# Reshaping a nanobody against a Tetrasphaera DUF3515 protein

The target is a DUF3515 family protein from Tetrasphaera, possibly a single domain of it. The binding site joins a short strand and nearby loops to a helical stretch, mixing hydrophobic and acidic side chains.

Target sequence: MASPLTACGNGSVGLAVPSHAGAAACARMPWPTALGELTARSTDPADPAVAAWGDPAVIARCGLTPPGPTTDPCITVDGTDWIIRELSDGAAFTTFGTDPAVEVLIPRAYAPEPMLLTDFDAAVATLPTTGRRCVGKSAG

Starting nanobody: EVQLVESGGGLVQAGESLRLSCAASGSLSNAALAGWYRQPPGKQREGVAAILNFDPIFYAESVKGRFAISKANAKNTVYLQMNSLRPEDTAVYYCKVSINFRNYWGQGTQVTVSS

The predicted pose of the binder on its target:
């Protein structure tokens, strides 16, 4: 309804909406309004289950199938396990132990990437948990 | 409530070293993340180094190989050893820890590297 601002050249962040983005938990994700110094950007398509910040963009998506057991590195940030997958231009962090899962893509320009994950604590805390932890980590 | 106090900043010449300290008023044994950010003059705050509890250490690309983060739980202190300093390392350096779903920040310490 509201007209988009006429900001030519400031493209929306293109992304794929995950298969389970329609889950109730994803429909009202409390994404951070800012990510450190990075400001929110529009996405294409627009969907409450996805969000983006900064340039180059940090991209968060809710609605992924929970990952299965993996040997990929796993870190714990404020009680949430994140599986790390290295990319050529950054890293992907996917929650382990939530259903649906959330993925955050962080460009290498923002290394050390895990420092941004603490800003997602409120969002991921709203997700249903499976009670599972990454291999080699105990609950709690 | 945890308070963080940074120290060890100052004026140094390029190529020299400094060691920053971040003293916490509470235990760091269960901190999910401890790290350092910096804000160069006229720029946005940027991450420098992070150490997670029982997990690997992460660095910004611009400091990798020159800076080393460590945590001494017995002293409730996080350190940043900064070697081979360059003028572009000039910034206010801030300590950050995350404990029990809360983020805590220090007030910062100035590091100035002259050429």

Every structure and binding outcome here is computed, and none is measured. Residues are numbered sequentially along each chain, not by an antibody scheme. Each mutant carries substitutions in the nanobody and is compared with the template, the best design so far, which stays in place until a mutant beats it.

## p.Asn53Gly

What happens when CDR2 loses this amide side chain?

Prediction: The substitution is predicted to be harmless. Neither residue holds a steady target contact, which may explain the indifference. Elsewhere, binder Leu52 gains target Pro114 and binder Lys96 pairs with target Asp119, without net benefit. The template stays.

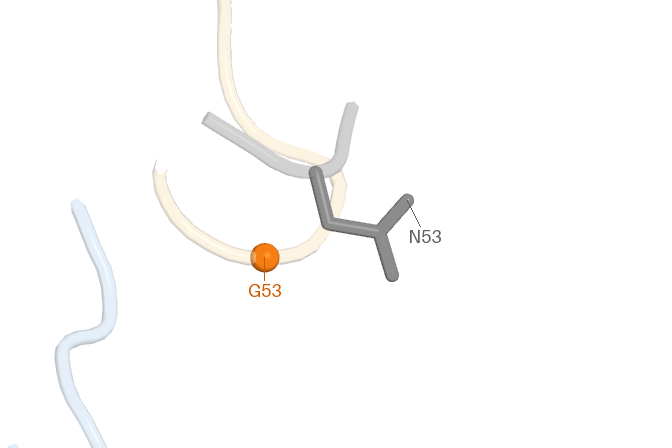
Close-up of p.Asn53Gly, with no target residue near enough to draw; close-ups show old side chains gray, new ones orange and target residues blue. The close-ups each come from a single predicted structure, whose polar contacts are dashed; the text counts only contacts that most of the models share.

## p.Gly35Val, p.Phe58Lys and p.Phe101Glu

How do a CDR1 valine and charges replacing two aromatics fare?

Prediction: Predicted affinity falls, and no reliable pose emerges. In the template, Gly35 grazes target Met115, Phe58 covers target Ile75, Ile84, Pro112 and Pro114, and Phe101 lies against target Asp78 and Asp121. Lysine on a hydrophobic patch and glutamate beside acids both look unfavorable, but their effects cannot be separated.

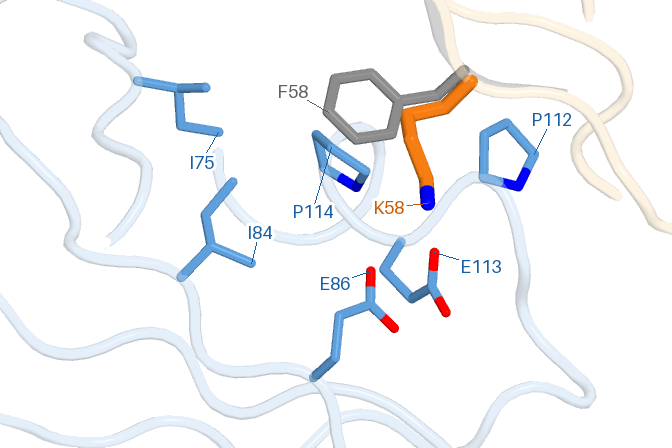
p.Phe58Lys overlaid on the template's pose, near target Ile75, Pro112 and Pro114.

## p.Phe58Arg

Can arginine stand in for this CDR2 phenylalanine?

Prediction: The swap is predicted to be harmful and leaves the pose uncertain. This time position 58 is isolated. The target's isoleucines and prolines probably favor a nonpolar ring over a charged group that is costly to strip of water.

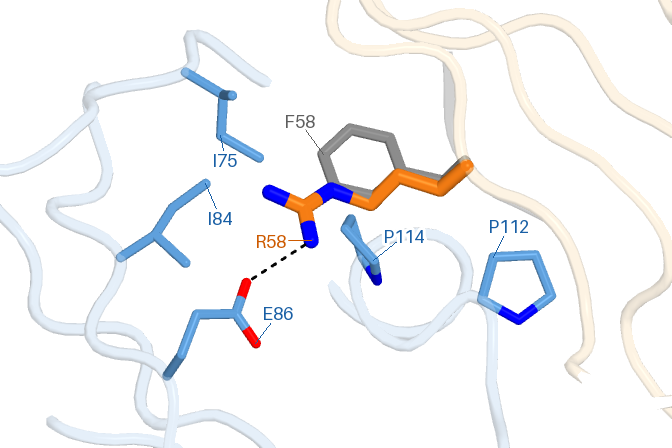
p.Phe58Arg beside target Ile75, Ile84, Pro112 and Pro114.

## p.Leu52Met, p.Ser98Asp and p.Asn100Thr

What follows from methionine in CDR2, with aspartate and threonine in CDR3?

Prediction: Predicted affinity falls, with no dependable pose. Binder Leu52 normally meets target Ile75, Ser98 meets target Thr118, and Asn100 brushes target Asp78. Adding aspartate near an acidic surface is one possible cause among the three.

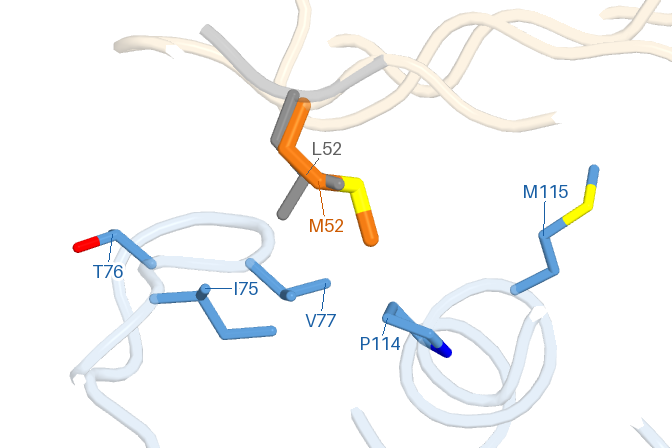
p.Leu52Met overlaid on the template's pose, near target Ile75, Pro114 and Met115.

## p.Leu28Ile

Does moving a side-chain branch in CDR1 matter?

Prediction: Predicted affinity is about level, so the template stays. Neither isomer makes lasting contact with the target.

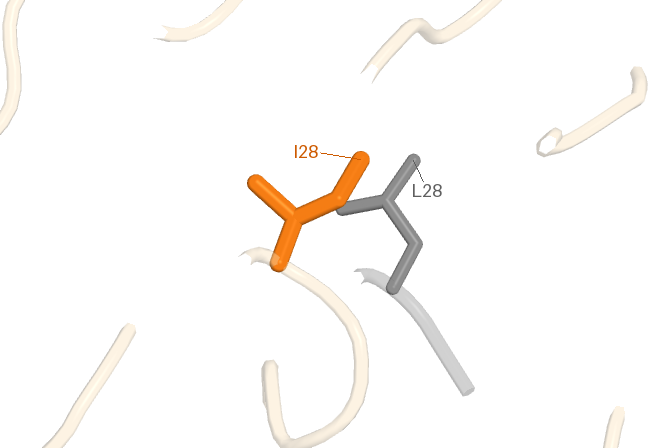
p.Leu28Ile, with no target residue close enough to draw.

## p.Leu33Gly and p.Phe101Tyr

What if CDR1 loses a side chain while CDR3 gains a hydroxyl?

Prediction: The pair is predicted to be harmful, and its placement is unresolved. Glycine removes the side chain that binder Leu33 rests on target Met115, plausibly leaving a gap. Tyrosine retains the ring that faces target Asp78 and Asp121, though its own effect is unknown here.

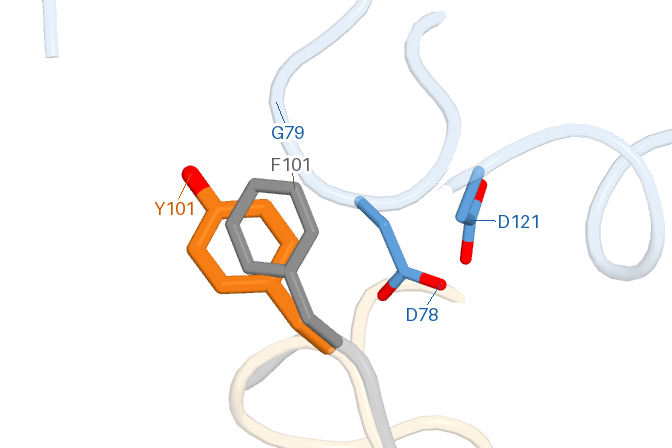
p.Phe101Tyr overlaid on the template's pose, near target Asp78 and Asp121.

## p.Ser29Ala, p.Leu52Ile and p.Pro56Asp

How does a CDR1 alanine fare with isoleucine and aspartate in CDR2?

Prediction: Predicted affinity rises sharply, and this mutant becomes the template. Binder position 52 shifts from target Ile75 to Pro114. Asp56, replacing a proline without steady contacts, lies against target Ile75 and forms a salt bridge with target Lys137. Position 29 stays off the interface.

Binder Asp55 gives up target Ile75 and its hydrogen bond to the Thr76 backbone. Meanwhile, binder Asn53 reaches target Thr76, Ala60 reaches target Pro112, and the Arg45 backbone bonds to target Glu37. CDR2 appears to settle into a better fit, but no single substitution can claim the gain.

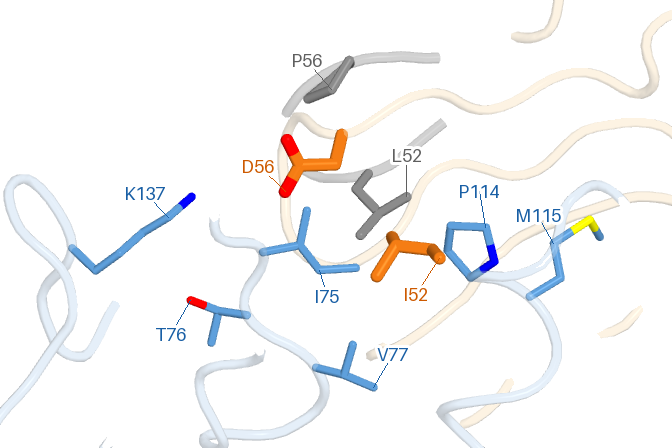
p.Leu52Ile and p.Pro56Asp with target Ile75, Pro114 and Lys137.

## p.Asn53Tyr and p.Asp56Asn

What comes of adding a ring to CDR2 and removing a charge?

Prediction: Predicted affinity falls steeply. Binder Asn56 keeps target Ile75 but, being neutral, loses the salt bridge to target Lys137. Tyr53 still meets target Thr76, now joined by binder Phe54, while Ala60 leaves target Pro112. Either lost charge or added bulk could be responsible.

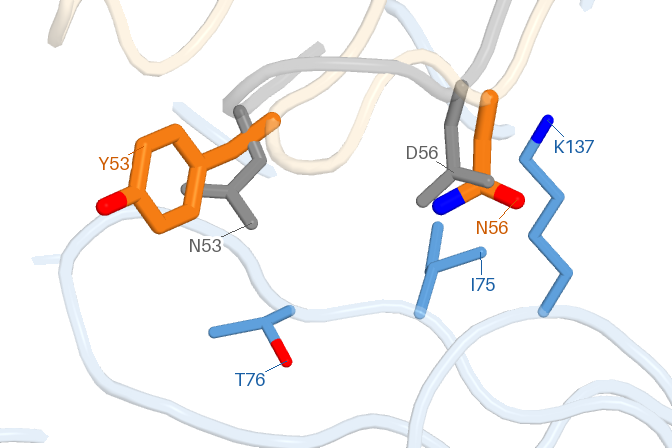
p.Asp56Asn and p.Asn53Tyr with target Ile75, Thr76 and Lys137.

## p.Leu33Tyr and p.Ser98Ile

Are larger side chains in CDR1 and CDR3 an advantage?

Prediction: Together they are predicted to be very harmful, yielding no trustworthy pose. Binder Leu33 contacts target Met115 and Thr118, and Ser98 also meets Thr118. Enlarging both may crowd that spot.

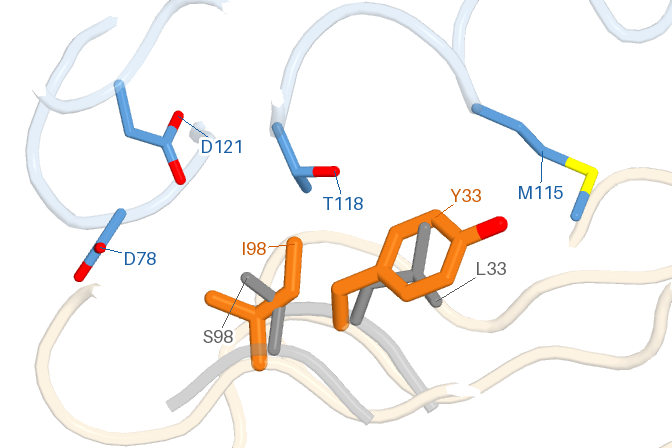
p.Ser98Ile and p.Leu33Tyr overlaid on the template's pose, near target Met115 and Thr118.

## p.Asn53Leu and p.Phe101Tyr

How does a CDR2 leucine combine with the CDR3 tyrosine?

Prediction: There is a large fall in predicted affinity. Binder Leu53 keeps target Thr76. Tyr101 keeps target Asp78 and Asp121, adding a bond from its backbone to Asp78, but loses Ala125. Although binder Ile52 gains target Ile75, Ala60 leaves target Pro112, and hydrogen bonds from binder Arg45 and Asn103 to target Glu37 and Asp119 vanish. These scattered losses suggest a shifted fit.

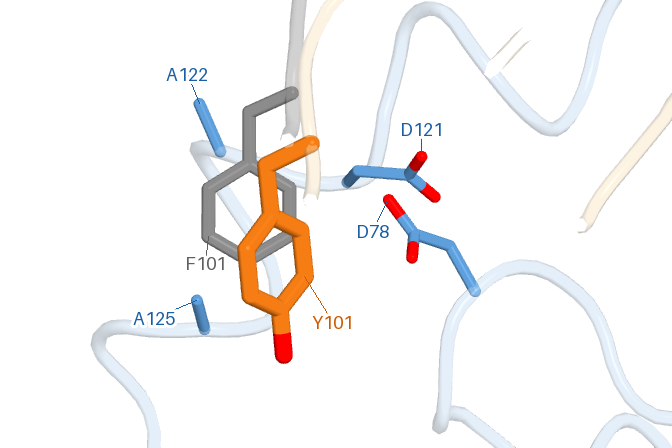
p.Phe101Tyr with target Asp78, Asp121, Ala122 and Ala125.

## p.Lys96His

Can histidine do the job of this CDR3 lysine?

Prediction: The substitution is predicted to be strongly harmful, and the pose becomes uncertain. Binder Lys96 forms a salt bridge with target Asp119. Histidine, shorter and mostly neutral, probably cannot maintain it.

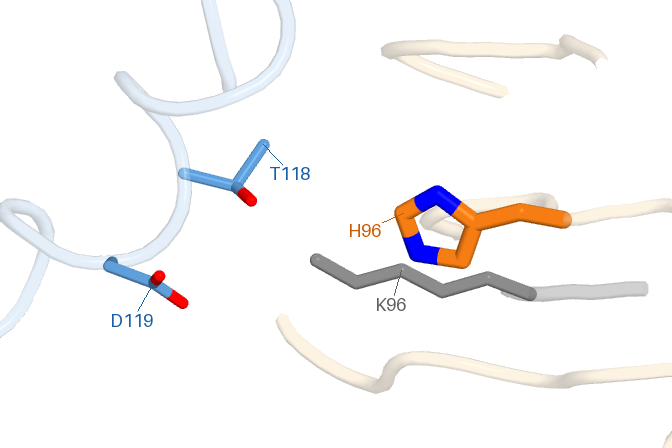
p.Lys96His near target Thr118 and Asp119.

## p.Ala34Val

What do two extra carbons in CDR1 do?

Prediction: The change is predicted to be helpful, and this mutant becomes the template. Neither residue steadily touches the target, so contacts do not explain the gain. Valine might support the loop from within.

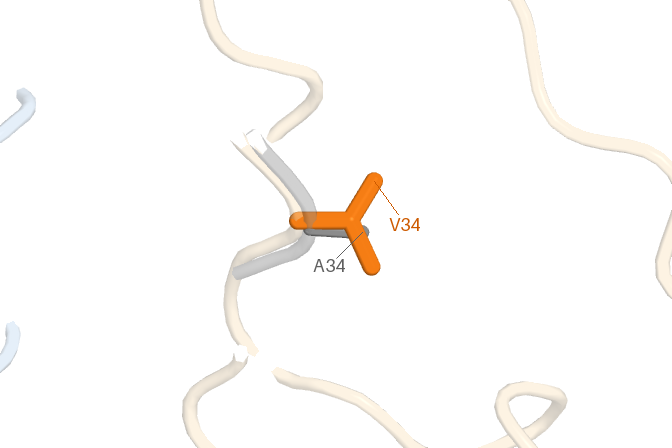
p.Ala34Val, with no target residue close enough to draw.

## p.Asn100Gly and p.Phe101Tyr

How does the CDR3 tyrosine fare next to glycine?

Prediction: The pair is predicted to be harmless, and the template stays. Binder position 100 loses only a glancing contact with target Asp78. Tyr101 drops the backbone bond to Asp78 but covers target Asp78, Asp121, Ala122 and Ala125, while binder Ser98 gains a hydrogen bond to target Thr118. Tyrosine can evidently fit, so its earlier losses may reflect its partners or the different templates.

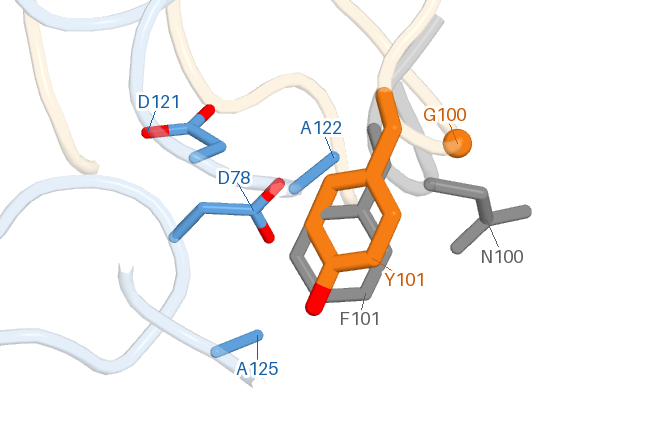
p.Phe101Tyr and p.Asn100Gly with target Asp78, Asp121, Ala122 and Ala125.

## p.Asn53Gly and p.Ser98Leu

What happens when CDR2 sheds bulk and CDR3 gains it?

Prediction: Predicted affinity rises, making this the new template. Binder Leu98 extends from target Thr118 to Asp121, Ile52 also reaches Thr118, and Gly53 only skims target Thr76. Two hydrogen bonds go: binder Lys96 to target Thr118, and the Phe101 backbone to target Asp78.

Broader packing by leucine may outweigh them. Glycine alone made no difference earlier, but that was on another template, so credit remains shared.

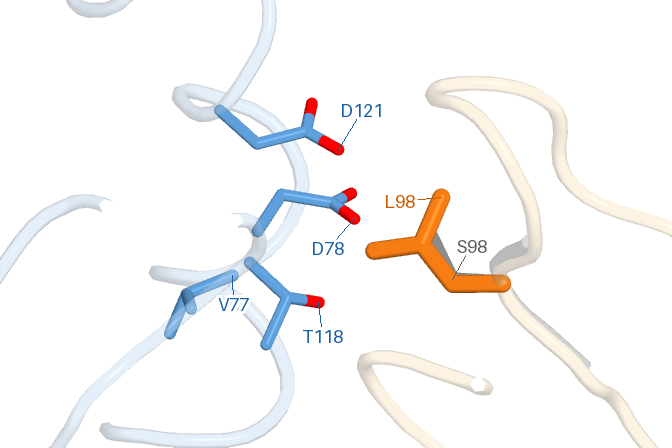
p.Ser98Leu with target Val77, Asp78, Thr118 and Asp121.

## p.Leu33Ile and p.Asp55Lys

What results from an isomer swap in CDR1 and a charge reversal in CDR2?

Prediction: Predicted affinity falls heavily, with no settled pose. Isoleucine branches closer to the backbone and may fit target Met115 and Thr118 less well than binder Leu33. Asp55 has no steady contact in this template, but a lysine there could repel target Lys137.

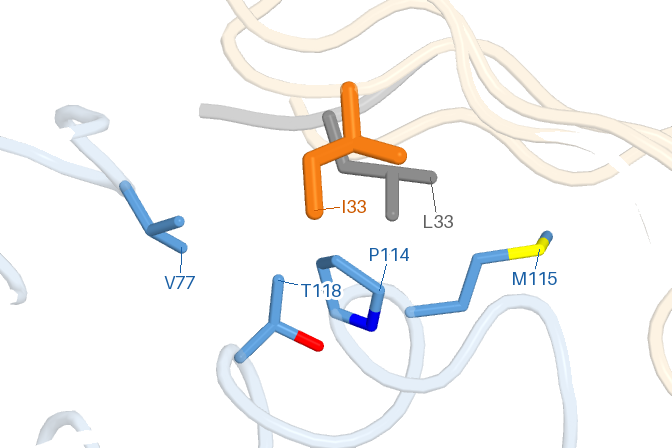
p.Leu33Ile with target Val77, Pro114, Met115 and Thr118.

## p.Phe101Gln

Can an amide replace the CDR3 ring?

Prediction: This is predicted to be very harmful. Binder Phe101 spans target Asp78, Asp121, Ala122 and Ala125, whereas glutamine merely grazes Asp78. Binder Leu33 and Ile52 also lose target Thr118, and Ala60 loses target Pro112. New contacts with target Glu37, Ile84 and Arg108 do not compensate. Despite the nearby acids, a broad ring seems to matter more than polarity.

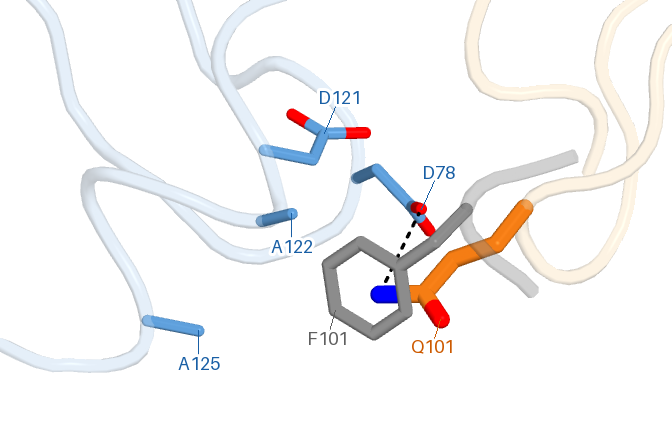
p.Phe101Gln with target Asp78, Asp121, Ala122 and Ala125.

## p.Ala32Pro and p.Ala50Leu

How do proline in CDR1 and leucine in CDR2 compare with alanines?

Prediction: Predicted affinity falls markedly, and no credible pose remains. Binder Ala32 sits against target Asp78, and Ala50 against target Met115. Proline may distort the loop, or leucine may overfill a snug space.

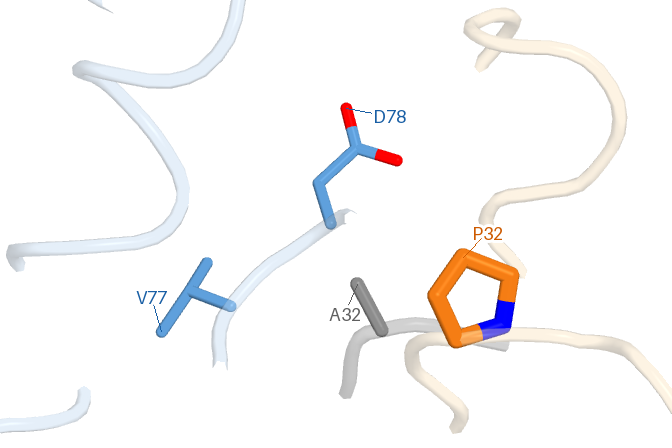
p.Ala32Pro beside target Val77 and Asp78.

## p.Asp56Leu, p.Lys96Val and p.Asn100Arg

What follows when two charged CDR residues turn hydrophobic and CDR3 gains arginine?

Prediction: The trio is predicted to be severely harmful and leaves the pose undetermined. In the template, Asp56 touches target Ile75, Asn100 has no steady partner, and Lys96 pairs with target Asp119. Losing that salt bridge is a likely contributor, given the histidine result.

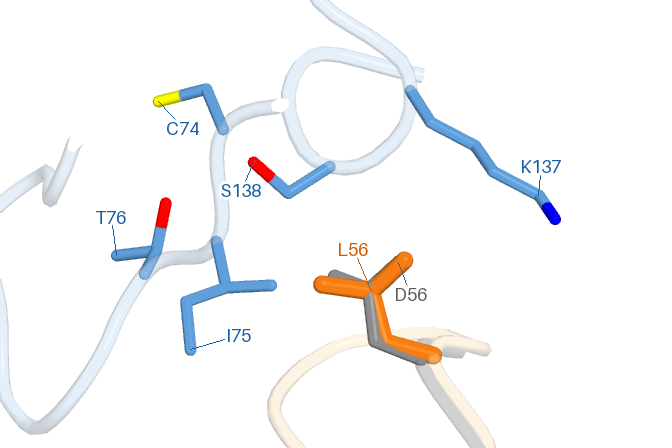
p.Asp56Leu overlaid on the template's pose, near target Ile75, Thr76 and Lys137.

## What this target asks of a binder

The best design carries p.Ser29Ala, p.Ala34Val, p.Leu52Ile, p.Asn53Gly, p.Pro56Asp and p.Ser98Leu. Its predicted affinity is far above the starting nanobody's, and its interface is modelled with confidence.

Final nanobody: EVQLVESGGGLVQAGESLRLSCAASGSLANAALVGWYRQPPGKQREGVAAIIGFDDIFYAESVKGRFAISKANAKNTVYLQMNSLRPEDTAVYYCKVLINFRNYWGQGTQVTVSS

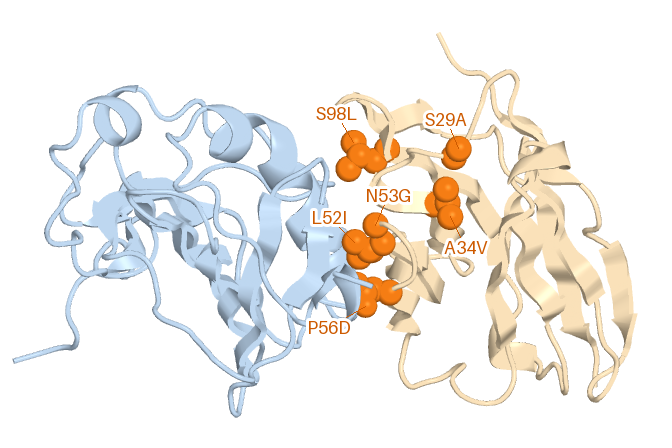
The final complex, with the target pale blue, the binder pale orange and side chains that differ from the start as orange spheres.

The predictions favor three anchors, each tested by a single substitution: binder Phe58 on target Ile75 and Pro114, a positive Lys96 at target Asp119, and an aromatic ring at binder position 101 across target Asp78, Asp121, Ala122 and Ala125.

Around these, they favor close nonpolar packing, though the evidence comes from combined changes. Binder Leu33 and a small Ala50 join Tyr37 around target Met115, while Ile52 and Leu98 meet target Thr118. Binder Ala32 rests on target Asp78, and Asp56 on target Ile75, though its salt bridge to Lys137 is absent from the final model. Valine is favored at binder position 34, away from the interface.

The predictions argue against a positive charge at binder position 58, losing the lysine at 96 and removing the ring at 101. More tentatively, they disfavor replacing Leu33 or Asp56 and adding bulk at 32, 50 or 53.